Interviewer: The target is apoptosis inhibitor 5, and the binder is a nanobody.
Target sequence: MPTVEELYRNYGILADATEQVGQHKDAYQVILDGVKGGTKEKRLAAQFIPKFFKHFPELADSAINAQLDLCEDEDVSVSL
Starting binder sequence: EVQLVESGGGLVQAGGSLRLSCVASGITSKRHFIAWYRQPPGNERDWVATIDLGDTFYADSVKGRFTVSRDNAKNTLYLQMNSLEPEDTATYYCWDLFSSIWGQGTLVTVSS

In silico complex, binder last:
């Protein structure tokens, strides 16, 4: 399960990639896995998943399901 | 548009301290999610610290030595770096989550 540090690290990989974001599917998958973490990890995942969504059409279904799971989570829902 | 300018880098001896500044301009929202990253020579950028609405988060390698803080009146993010080690040598960048903008970086060199 990714930690807060791992989420920020992989988000940074995507943020640094510029036009090559789509080449970093592994980093985006770590961000998606944040939905299985604790409260802090879930809140970060909820913010990070939409930022690079358009760059990963092959993971779109996984990303949508992850966001739906976060919407059902009482600790993360719109209280952000 | 959003621009981020880092400053305060320089040469410092191991064990020393340095304070970095990141001045943000073009920001129209009171909510900012700005983080510090660093890029050691020959390596990829790595996360250092984040401040989000008063909550602070630190990479394990800097916990207890680095402190992030914010002056909203000046739109400035600070990184106080104490007990510096040669391994802290890097170009330090600030990053704004919502605009996806990097600053130009400020070089910190820690000599032994």
């Amino acid at each position: 399960m990714p930690t807060v540090e791992e989420l920020y690290r992989n988000y940074g990989i995507l943020a640094d990639a510029t036009e090559q974001v789509g080449q970093h599917k592994d980093a985006y998958q770590v961000i998606l896995d944040g939905v299985k973490g604790g409260t802090k990890e879930k809140r970060l995942a909820a913010q990070f998943i939409p930022k690079f969504f358009k760059h990963f059409p092959e993971l779109a279904d996984s990303a949508i399901n992850a966001q739906l799971d976060l919407c059902e989570d009482e600790d993360v829902s719109v209280s952000l | 548009e959003v621009q981020l300018v880092e400053s305060g880098g320089g040469l410092v001896q191991a064990g020393g301290s340095l304070r970095l500044s990141c001045v943000a301009s073009g920001i129209t929202s009171k909510r900012h999610f700005i983080a510090w990253y660093r890029q050691p020579p020959g390596n990829e950028r790595d996360w250092v610290a984040t401040i989000d609405l008063g909550d602070t988060f630190y990479a394990d390698s800097v916990k207890g030595r680095f402190t992030v803080s914010r002056d909203n009146a000046k739109n400035t993010l600070y990184l106080q770096m104490n007990s510096l080690e040669p391994e802290d040598t890097a170009t330090y960048y600030c990053w704004d989550l919502f605009s996806s903008i990097w600053g130009q970086g400020t070089l910190v060199t820690v000599s032994s």
Every structure and every binding outcome we discuss is computed by a structure prediction model, and none is measured.

Interviewer: Numbering simply counts along each chain. In the binder's CDR3, could Leu97 to Val cost the binder some of its predicted grip on the target?

Designer: Yes, the predicted grip loosens, so the starting design remains the parent. Leu97 packs against the target's Tyr11, Phe48 and Lys51, and its backbone hydrogen-bonds to Lys51. With Val97, the model can't settle on a reliable placement. My inference is that the shorter side chain fills this greasy spot less well.

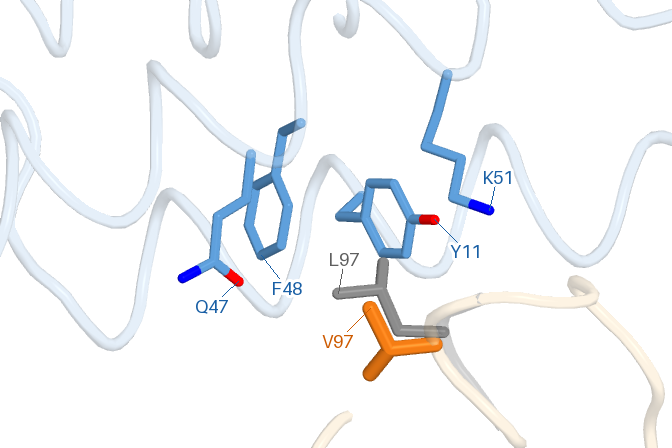
Leu97 to Val, old side chain gray and new one orange, laid onto the earlier design's pose, with the target's Tyr11, Gln47, Phe48 and Lys51 in blue. In every panel, a dashed line is a polar contact in that particular model; the discussion ignores those that don't recur across predictions.

Interviewer: Now CDR1. Weaker or stronger, by prediction: the binder with Phe33 to Gln?

Designer: Stronger, by a large predicted margin, and this candidate becomes the parent. Phe33 packs on the target's Tyr8, Leu44, Gln47 and Phe48. Gln33 instead hydrogen-bonds to Tyr8 and Gln47. Presumably a polar side chain answers those two polar partners in a way that Phe cannot.

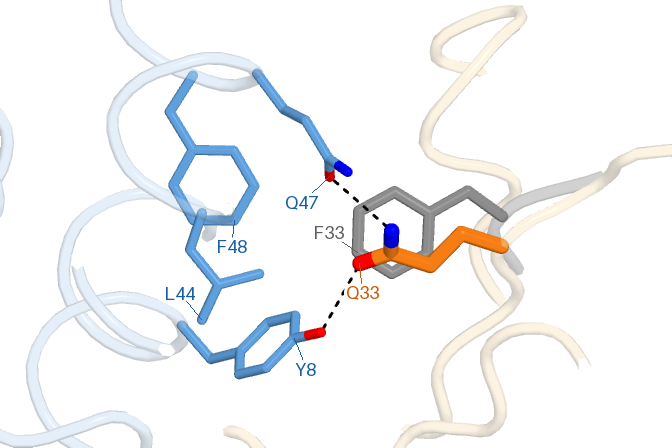
Phe33 to Gln, with the target's Tyr8, Leu44, Gln47 and Phe48.

Interviewer: Same position, new parent. What's the predicted verdict on Gln33 to Leu?

Designer: Unfavourable, with much weaker predicted binding, so Gln33 stays. Leu33 only grazes the target's Tyr8 and Gln47, and both hydrogen bonds are gone. Leu has no polar group to replace them, which probably explains the drop.

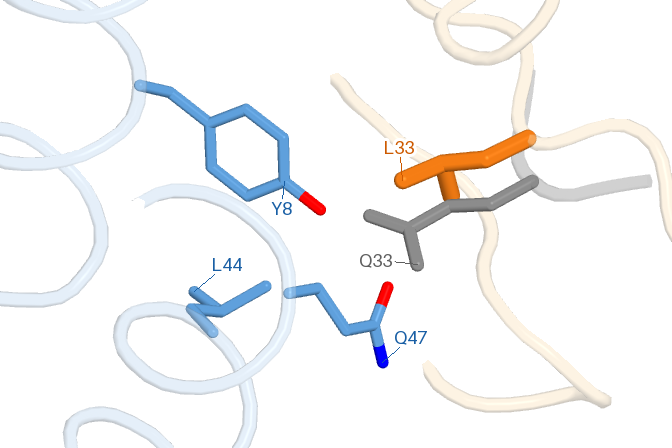
Gln33 to Leu, with the target's Tyr8, Leu44 and Gln47.

Interviewer: In CDR2, would Phe57 to Lys be a predicted gain or loss for binding to the target?

Designer: A loss, and a large one in the predictions; the parent is unchanged. Phe57 packs on the target's Val4 and Lys40. Lys57 has no placement the model trusts. A likely reason is charge: the swap puts a second positive side chain where the target already has Lys40.

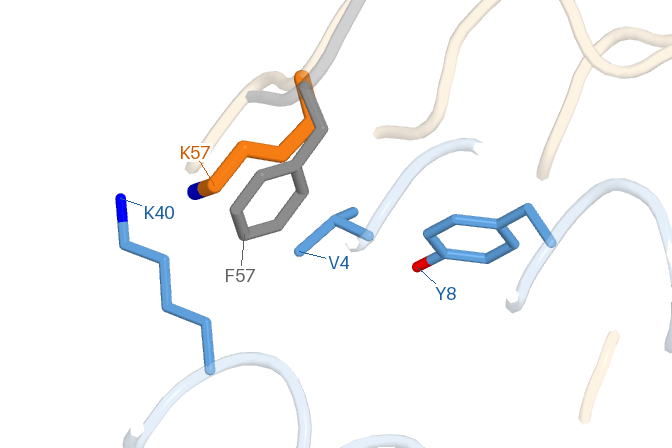
Phe57 to Lys, with the target's Val4, Tyr8 and Lys40.

Interviewer: Here are three swaps at once: Arg31 to Ala in CDR1, with Phe98 to Asp and Ser100 to Gln in CDR3. Could they cost the binder some of its predicted grip?

Designer: No, the predicted grip tightens, and all three swaps carry forward in the new parent. Arg31 only brushed the target's Gln47, and Ala31 has no steady contact. At 98, a backbone hydrogen bond to Lys51 gives way to a salt bridge from Asp98. At 100, Ser's hydrogen bond to Lys51 is replaced by Gln's light touches on Tyr11, Lys51 and Phe52. The opposite charges of Asp98 and Lys51 may help, but the swaps came together, so none can claim the credit.

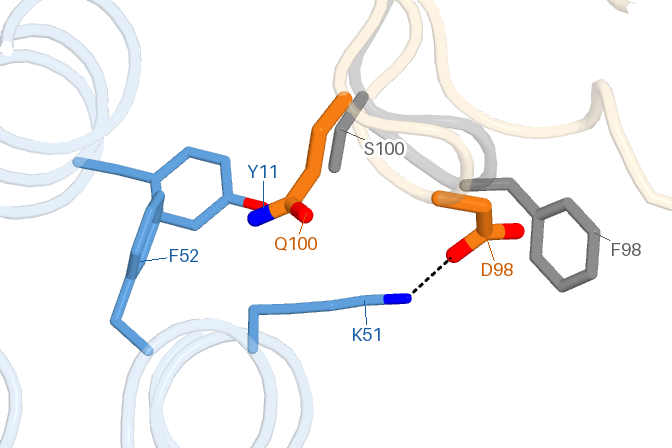
Ser100 to Gln and Phe98 to Asp, with the target's Tyr11, Lys51 and Phe52.

Interviewer: Back to CDR1 in that parent. Weaker or stronger, by prediction: the binder with Gln33 to Ile?

Designer: Weaker, so the parent keeps Gln33. Its hydrogen bonds to the target's Tyr8 and Gln47 disappear, and Ile33 makes only slight contact with the same two residues. As with Leu, the likely problem is a side chain with nothing polar to offer.

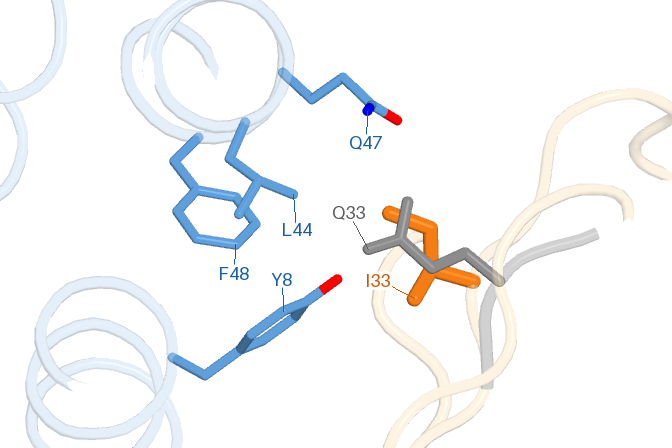
Gln33 to Ile, with the target's Tyr8, Leu44, Gln47 and Phe48.

Interviewer: What's the predicted verdict on Leu97 to Tyr, in CDR3?

Designer: Neutral. Predicted binding is about unchanged, and the parent stands. Leu97 packs on the target's Tyr11 and Phe48; Tyr97 keeps both and adds Tyr8, which the binder's Phe57 now also reaches. Against that, Asp98 loses its salt bridge with Lys51. These changes may roughly cancel.

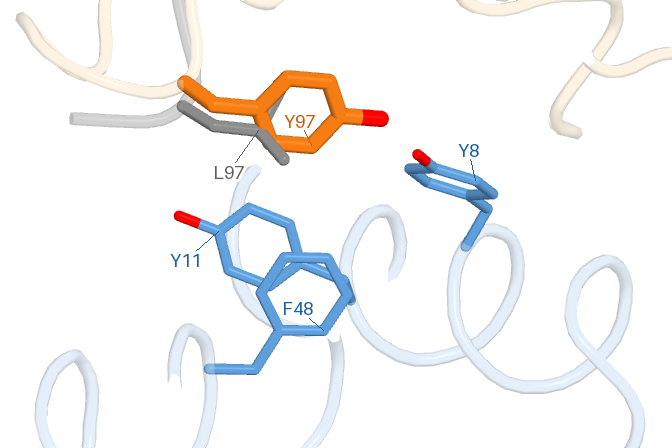
Leu97 to Tyr, with the target's Tyr8, Tyr11 and Phe48.

Interviewer: Would Asp52 to Leu, in CDR2, be a predicted gain or loss?

Designer: A loss, and a large one as predicted, so Asp52 stays. Asp52 only skims the target's Gln47, whereas Leu52 packs on Val4, Lys40 and Leu44. Yet three hydrogen bonds vanish elsewhere: Gln33 to Gln47, the backbone of Asp60 to Glu5, and Trp102 to the backbone of Ala15. The added greasy contact probably doesn't repay those polar losses.

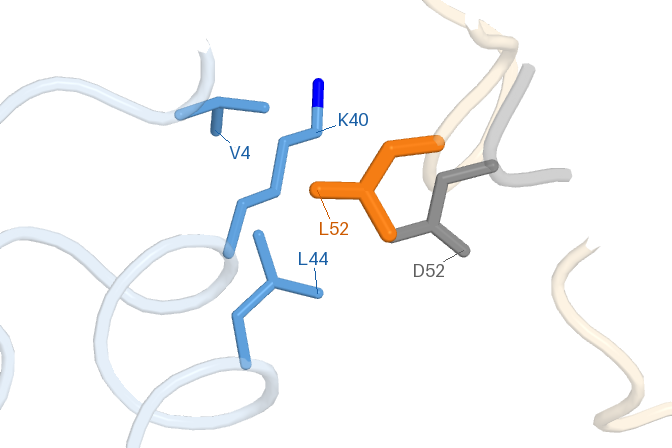
Asp52 to Leu, with the old binder laid onto the new pose, and the target's Val4, Lys40 and Leu44.

Interviewer: Could Asp98 to Glu, in CDR3, cost the binder some of its predicted grip?

Designer: No, the predicted grip stays about as before, and so does the parent. Asp98 forms a salt bridge with the target's Lys51, while Glu98 merely touches it. Both carry a negative charge, which may be why little changes. The close salt bridge itself doesn't look decisive.

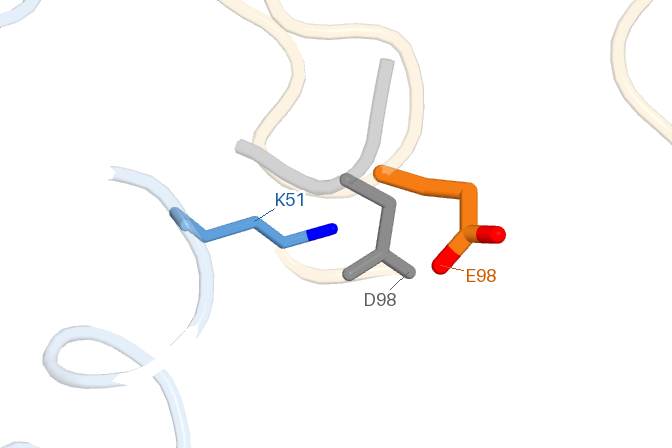
Asp98 to Glu, with the target's Lys51.

Interviewer: Another group: Phe57 to Tyr in CDR2, plus Leu97 to Val and Ser99 to Lys in CDR3. Weaker or stronger, by prediction?

Designer: Neither, so the parent is kept. Tyr57 packs on the target's Val4 and Lys40 just as Phe57 does, presumably because both are aromatic. Val97 gives up Phe48 but still packs on Tyr11, and its backbone hydrogen-bonds there. Position 99 has no steady contact either way. The result belongs to the trio and doesn't isolate any one swap.

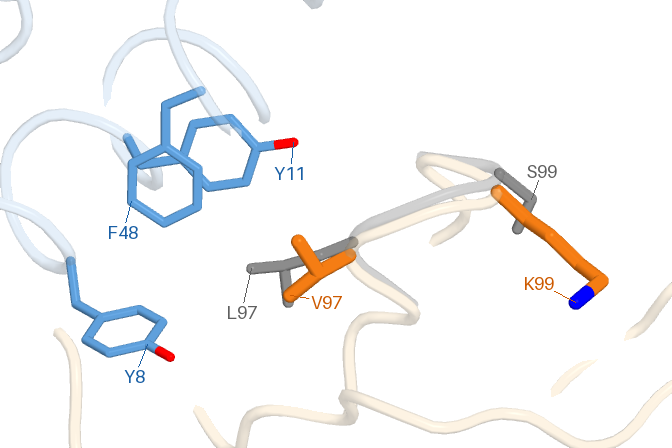
Leu97 to Val and Ser99 to Lys, with the target's Tyr8, Tyr11 and Phe48.

Interviewer: What's the predicted verdict on Phe57 to Glu?

Designer: Neutral. Predicted binding is about unchanged, and Phe57 remains in the parent. Glu57 lets go of the target's Val4 but keeps packing on Lys40 and adds a salt bridge with it. Attraction between opposite charges may make up for the lost greasy contact.

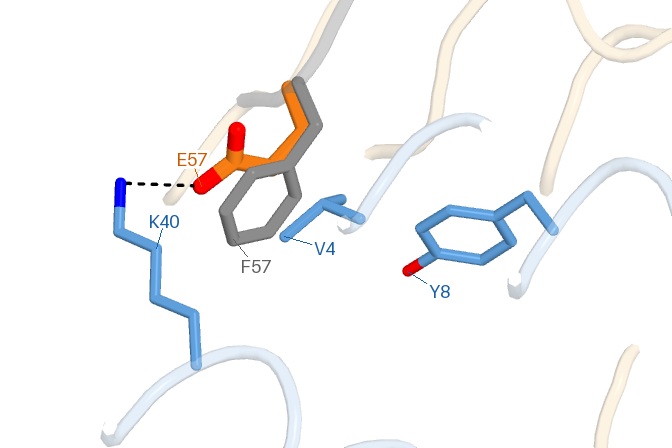
Phe57 to Glu, with the target's Val4, Tyr8 and Lys40.

Interviewer: Take Gln33 to His, Ala59 to Val and Leu97 to Val together, across the three CDRs. A predicted gain or a loss?

Designer: Neither one; the parent holds. His33 keeps the hydrogen bonds to the target's Tyr8 and Gln47. Val59 packs on Glu5, which Ala59 barely reached, although the neighbouring Asp60 loses its backbone hydrogen bond to Glu5. Val97 still packs on Tyr11 and Phe48. His can hydrogen-bond much as Gln does, which may help keep the set level, but the swaps can't be judged separately.

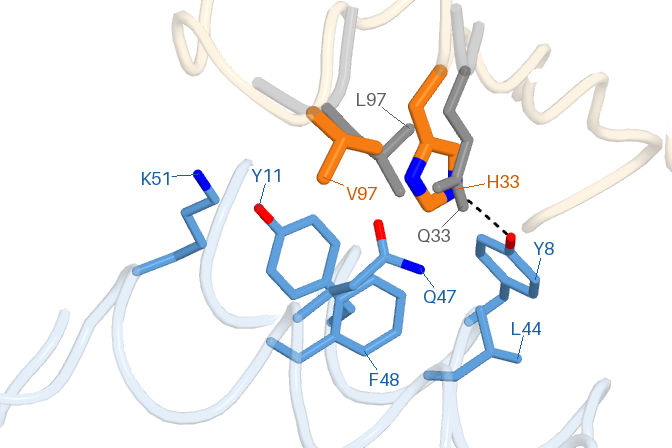
Leu97 to Val and Gln33 to His, with the target's Tyr8, Tyr11, Leu44, Gln47, Phe48 and Lys51.

Interviewer: Could Gln100 to Glu, in CDR3, cost the binder some of its predicted grip?

Designer: No, the predicted grip is about the same, and the parent keeps Gln100. Glu100 forms a salt bridge with the target's Lys51, but Asp98 loses its own. It seems one acidic partner for Lys51 has simply replaced another.

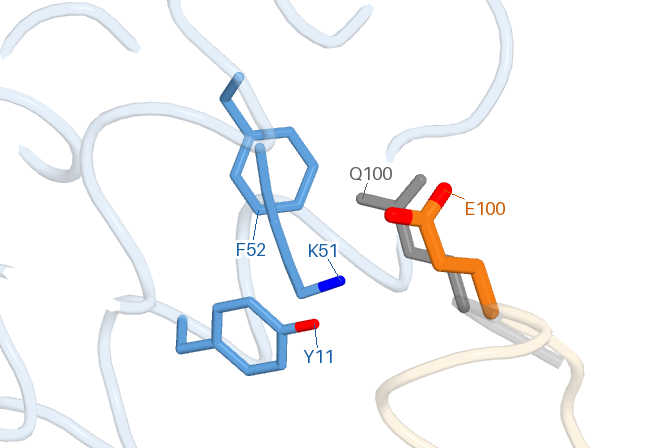
Gln100 to Glu, with the target's Tyr11, Lys51 and Phe52.

Interviewer: Weaker or stronger, by prediction: the binder with Ala59 to His, in CDR2?

Designer: Weaker, by a large predicted margin, so Ala59 stays. The contacts don't explain it. Ala59 hardly meets the target's Glu5, while His59 both packs on it and hydrogen-bonds to it, which looks like an improvement on paper. The much bulkier side chain may fit poorly, but that is a guess.

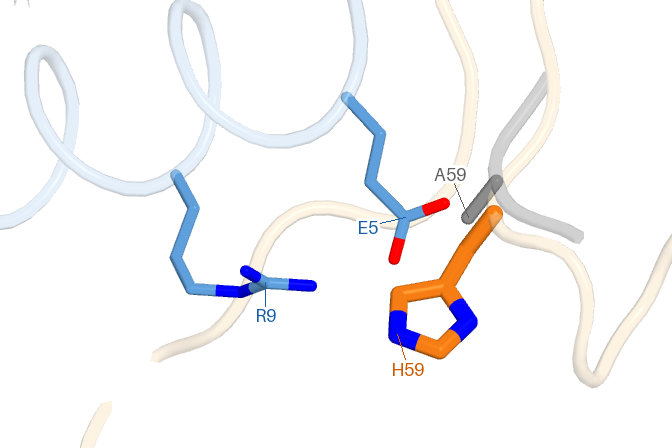
Ala59 to His, with the target's Glu5 and Arg9.

Interviewer: What's the predicted verdict on Gln100 to Ile?

Designer: Favourable: predicted binding improves, and Ile100 enters the parent. The contacts give no clear reason. Gln100 lightly touched the target's Tyr11, Lys51 and Phe52; Ile100 lightly touches Ala15. Asp52 gains a salt bridge with Lys40, but Trp102 loses both its packing on Ala15 and its hydrogen bond to that residue's backbone.

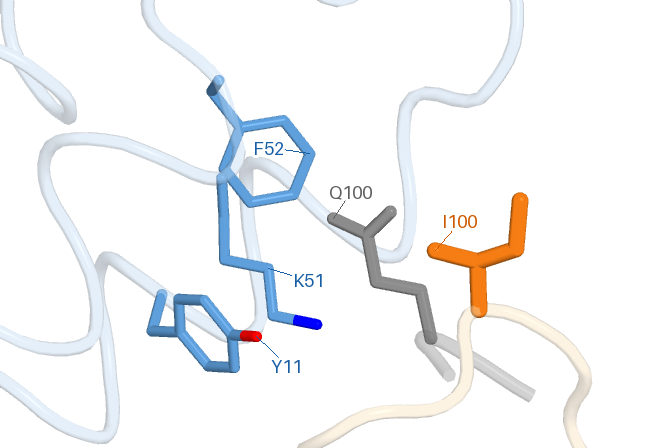
Gln100 to Ile, with the target's Tyr11, Lys51 and Phe52.

Interviewer: In this parent, would Leu97 to Asn be a predicted gain or loss?

Designer: A loss, so Leu97 stays. Here Leu97 packs on the target's Tyr8 and Tyr11, with a backbone hydrogen bond to Tyr11. Asn97 hydrogen-bonds to Tyr11 and packs on it, but no longer reaches Tyr8. Asp52 also loses its salt bridge with Lys40. A polar side chain is probably a poorer match for the faces of two tyrosines.

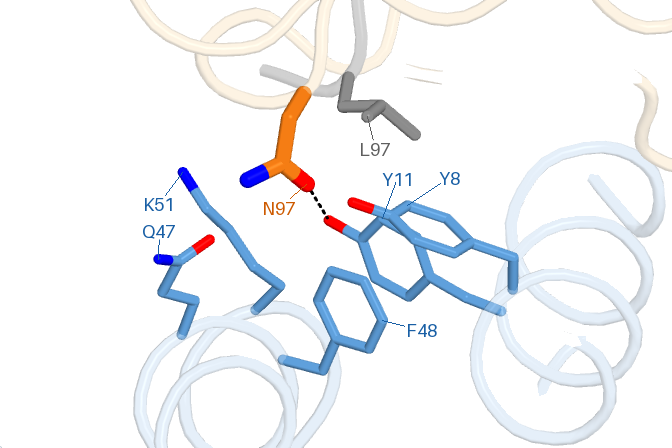
Leu97 to Asn, with the target's Tyr8, Tyr11, Gln47, Phe48 and Lys51.

Interviewer: Could Trp95 to Ile, also in CDR3, cost the binder some of its predicted grip?

Designer: No, the predicted grip tightens, and Ile95 joins the parent. Trp95 packs on the target's Tyr11 and Ala15, which Ile95 only grazes. Around it, though, Ile100 now packs on Ala15, Phe57 on Tyr8 and Arg45 on Asp16, while Asp52 loses its salt bridge with Lys40. Perhaps the smaller side chain leaves its neighbours room to settle.

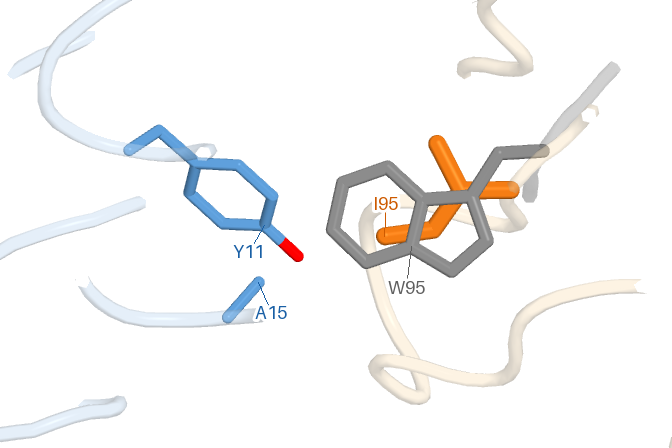
Trp95 to Ile, with the target's Tyr11 and Ala15.

Interviewer: Weaker or stronger, by prediction: the binder with Ile100 to Val?

Designer: Neither, and the parent keeps Ile100. Ile100 packs on the target's Ala15 and Phe52; Val100 packs on Ala15 and Tyr11. The two side chains are similar in size and equally greasy, which likely accounts for the tie.

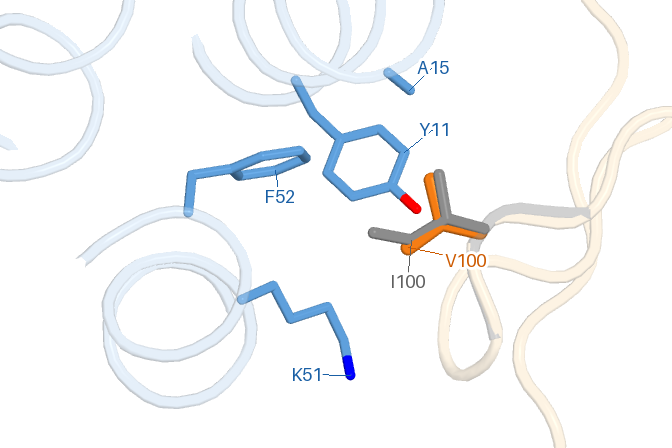
Ile100 to Val, with the target's Tyr11, Ala15, Lys51 and Phe52.

Interviewer: What's the predicted verdict on Gln33 to His, on its own this time?

Designer: Neutral. Predicted binding is about unchanged, and Gln33 stays in the parent. His33 keeps the hydrogen bonds to the target's Tyr8 and Gln47, and adds packing on Tyr8 and Phe48. Retaining the polar contacts seems to be enough to hold level, and the extra packing brings no visible benefit.

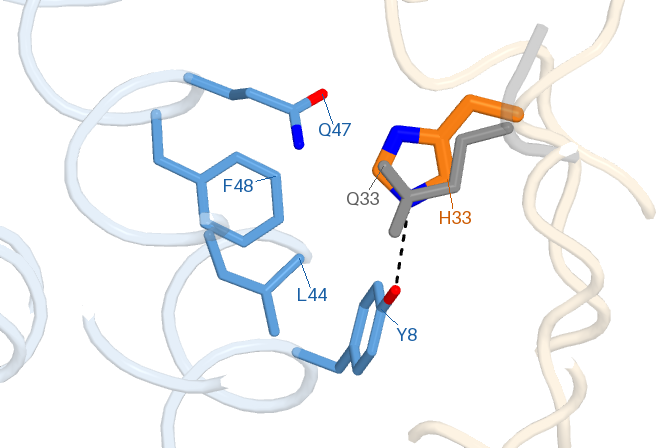
Gln33 to His, with the target's Tyr8, Leu44, Gln47 and Phe48.

Interviewer: Which design is the overall best, then?

Designer: The parent that took in Trp95 to Ile. It differs from the start by Ala31, Gln33, Ile95, Asp98 and Ile100, and its predicted binding is far better than the start's.
Final binder sequence: EVQLVESGGGLVQAGGSLRLSCVASGITSKAHQIAWYRQPPGNERDWVATIDLGDTFYADSVKGRFTVSRDNAKNTLYLQMNSLEPEDTATYYCIDLDSIIWGQGTLVTVSS

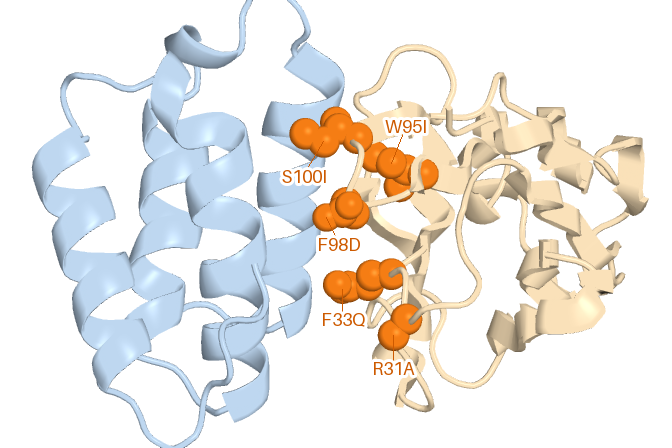
The whole final complex, target in pale blue and binder in pale orange, with the side chains that differ from the start as orange spheres.

Interviewer: What does this target want from a binder?

Designer: The predictions favor a polar side chain at 33 that hydrogen-bonds to the target's Tyr8 and Gln47. Gln and His both serve; Leu and Ile fall short, and Phe was far poorer than Gln.

At 97, beside Tyr8 and Tyr11, they favor Leu or Tyr over Asn. Val lost ground in the starting design but held level later alongside other swaps, so its standing is open.

At 57, near Val4 and Lys40, Phe and Glu do equally well, and Tyr holds up in a group. Lys is the one to avoid, probably for its positive charge.

At 100, near Ala15 and Phe52, Ile or Val is favored, with Ile ahead of Gln. At 95, Ile beats the larger Trp. At 98, a negative side chain suits Lys51, and Asp and Glu tie, though Asp's own benefit over Phe was never isolated.

Two CDR2 positions are best left alone: Asp52, where Leu costs a lot, and Ala59, where His does, though Val passes in a group.

Framework residues matter in the model too. Arg45 pairs with Asp16, Asp46 with Arg9, and Tyr37, Trp47 and Trp102 add packing. None of them was varied, so their importance is inferred from contacts alone. The broader caution is that more contact doesn't reliably mean better predicted binding: Leu52 and His59 both gained contacts and fell far behind.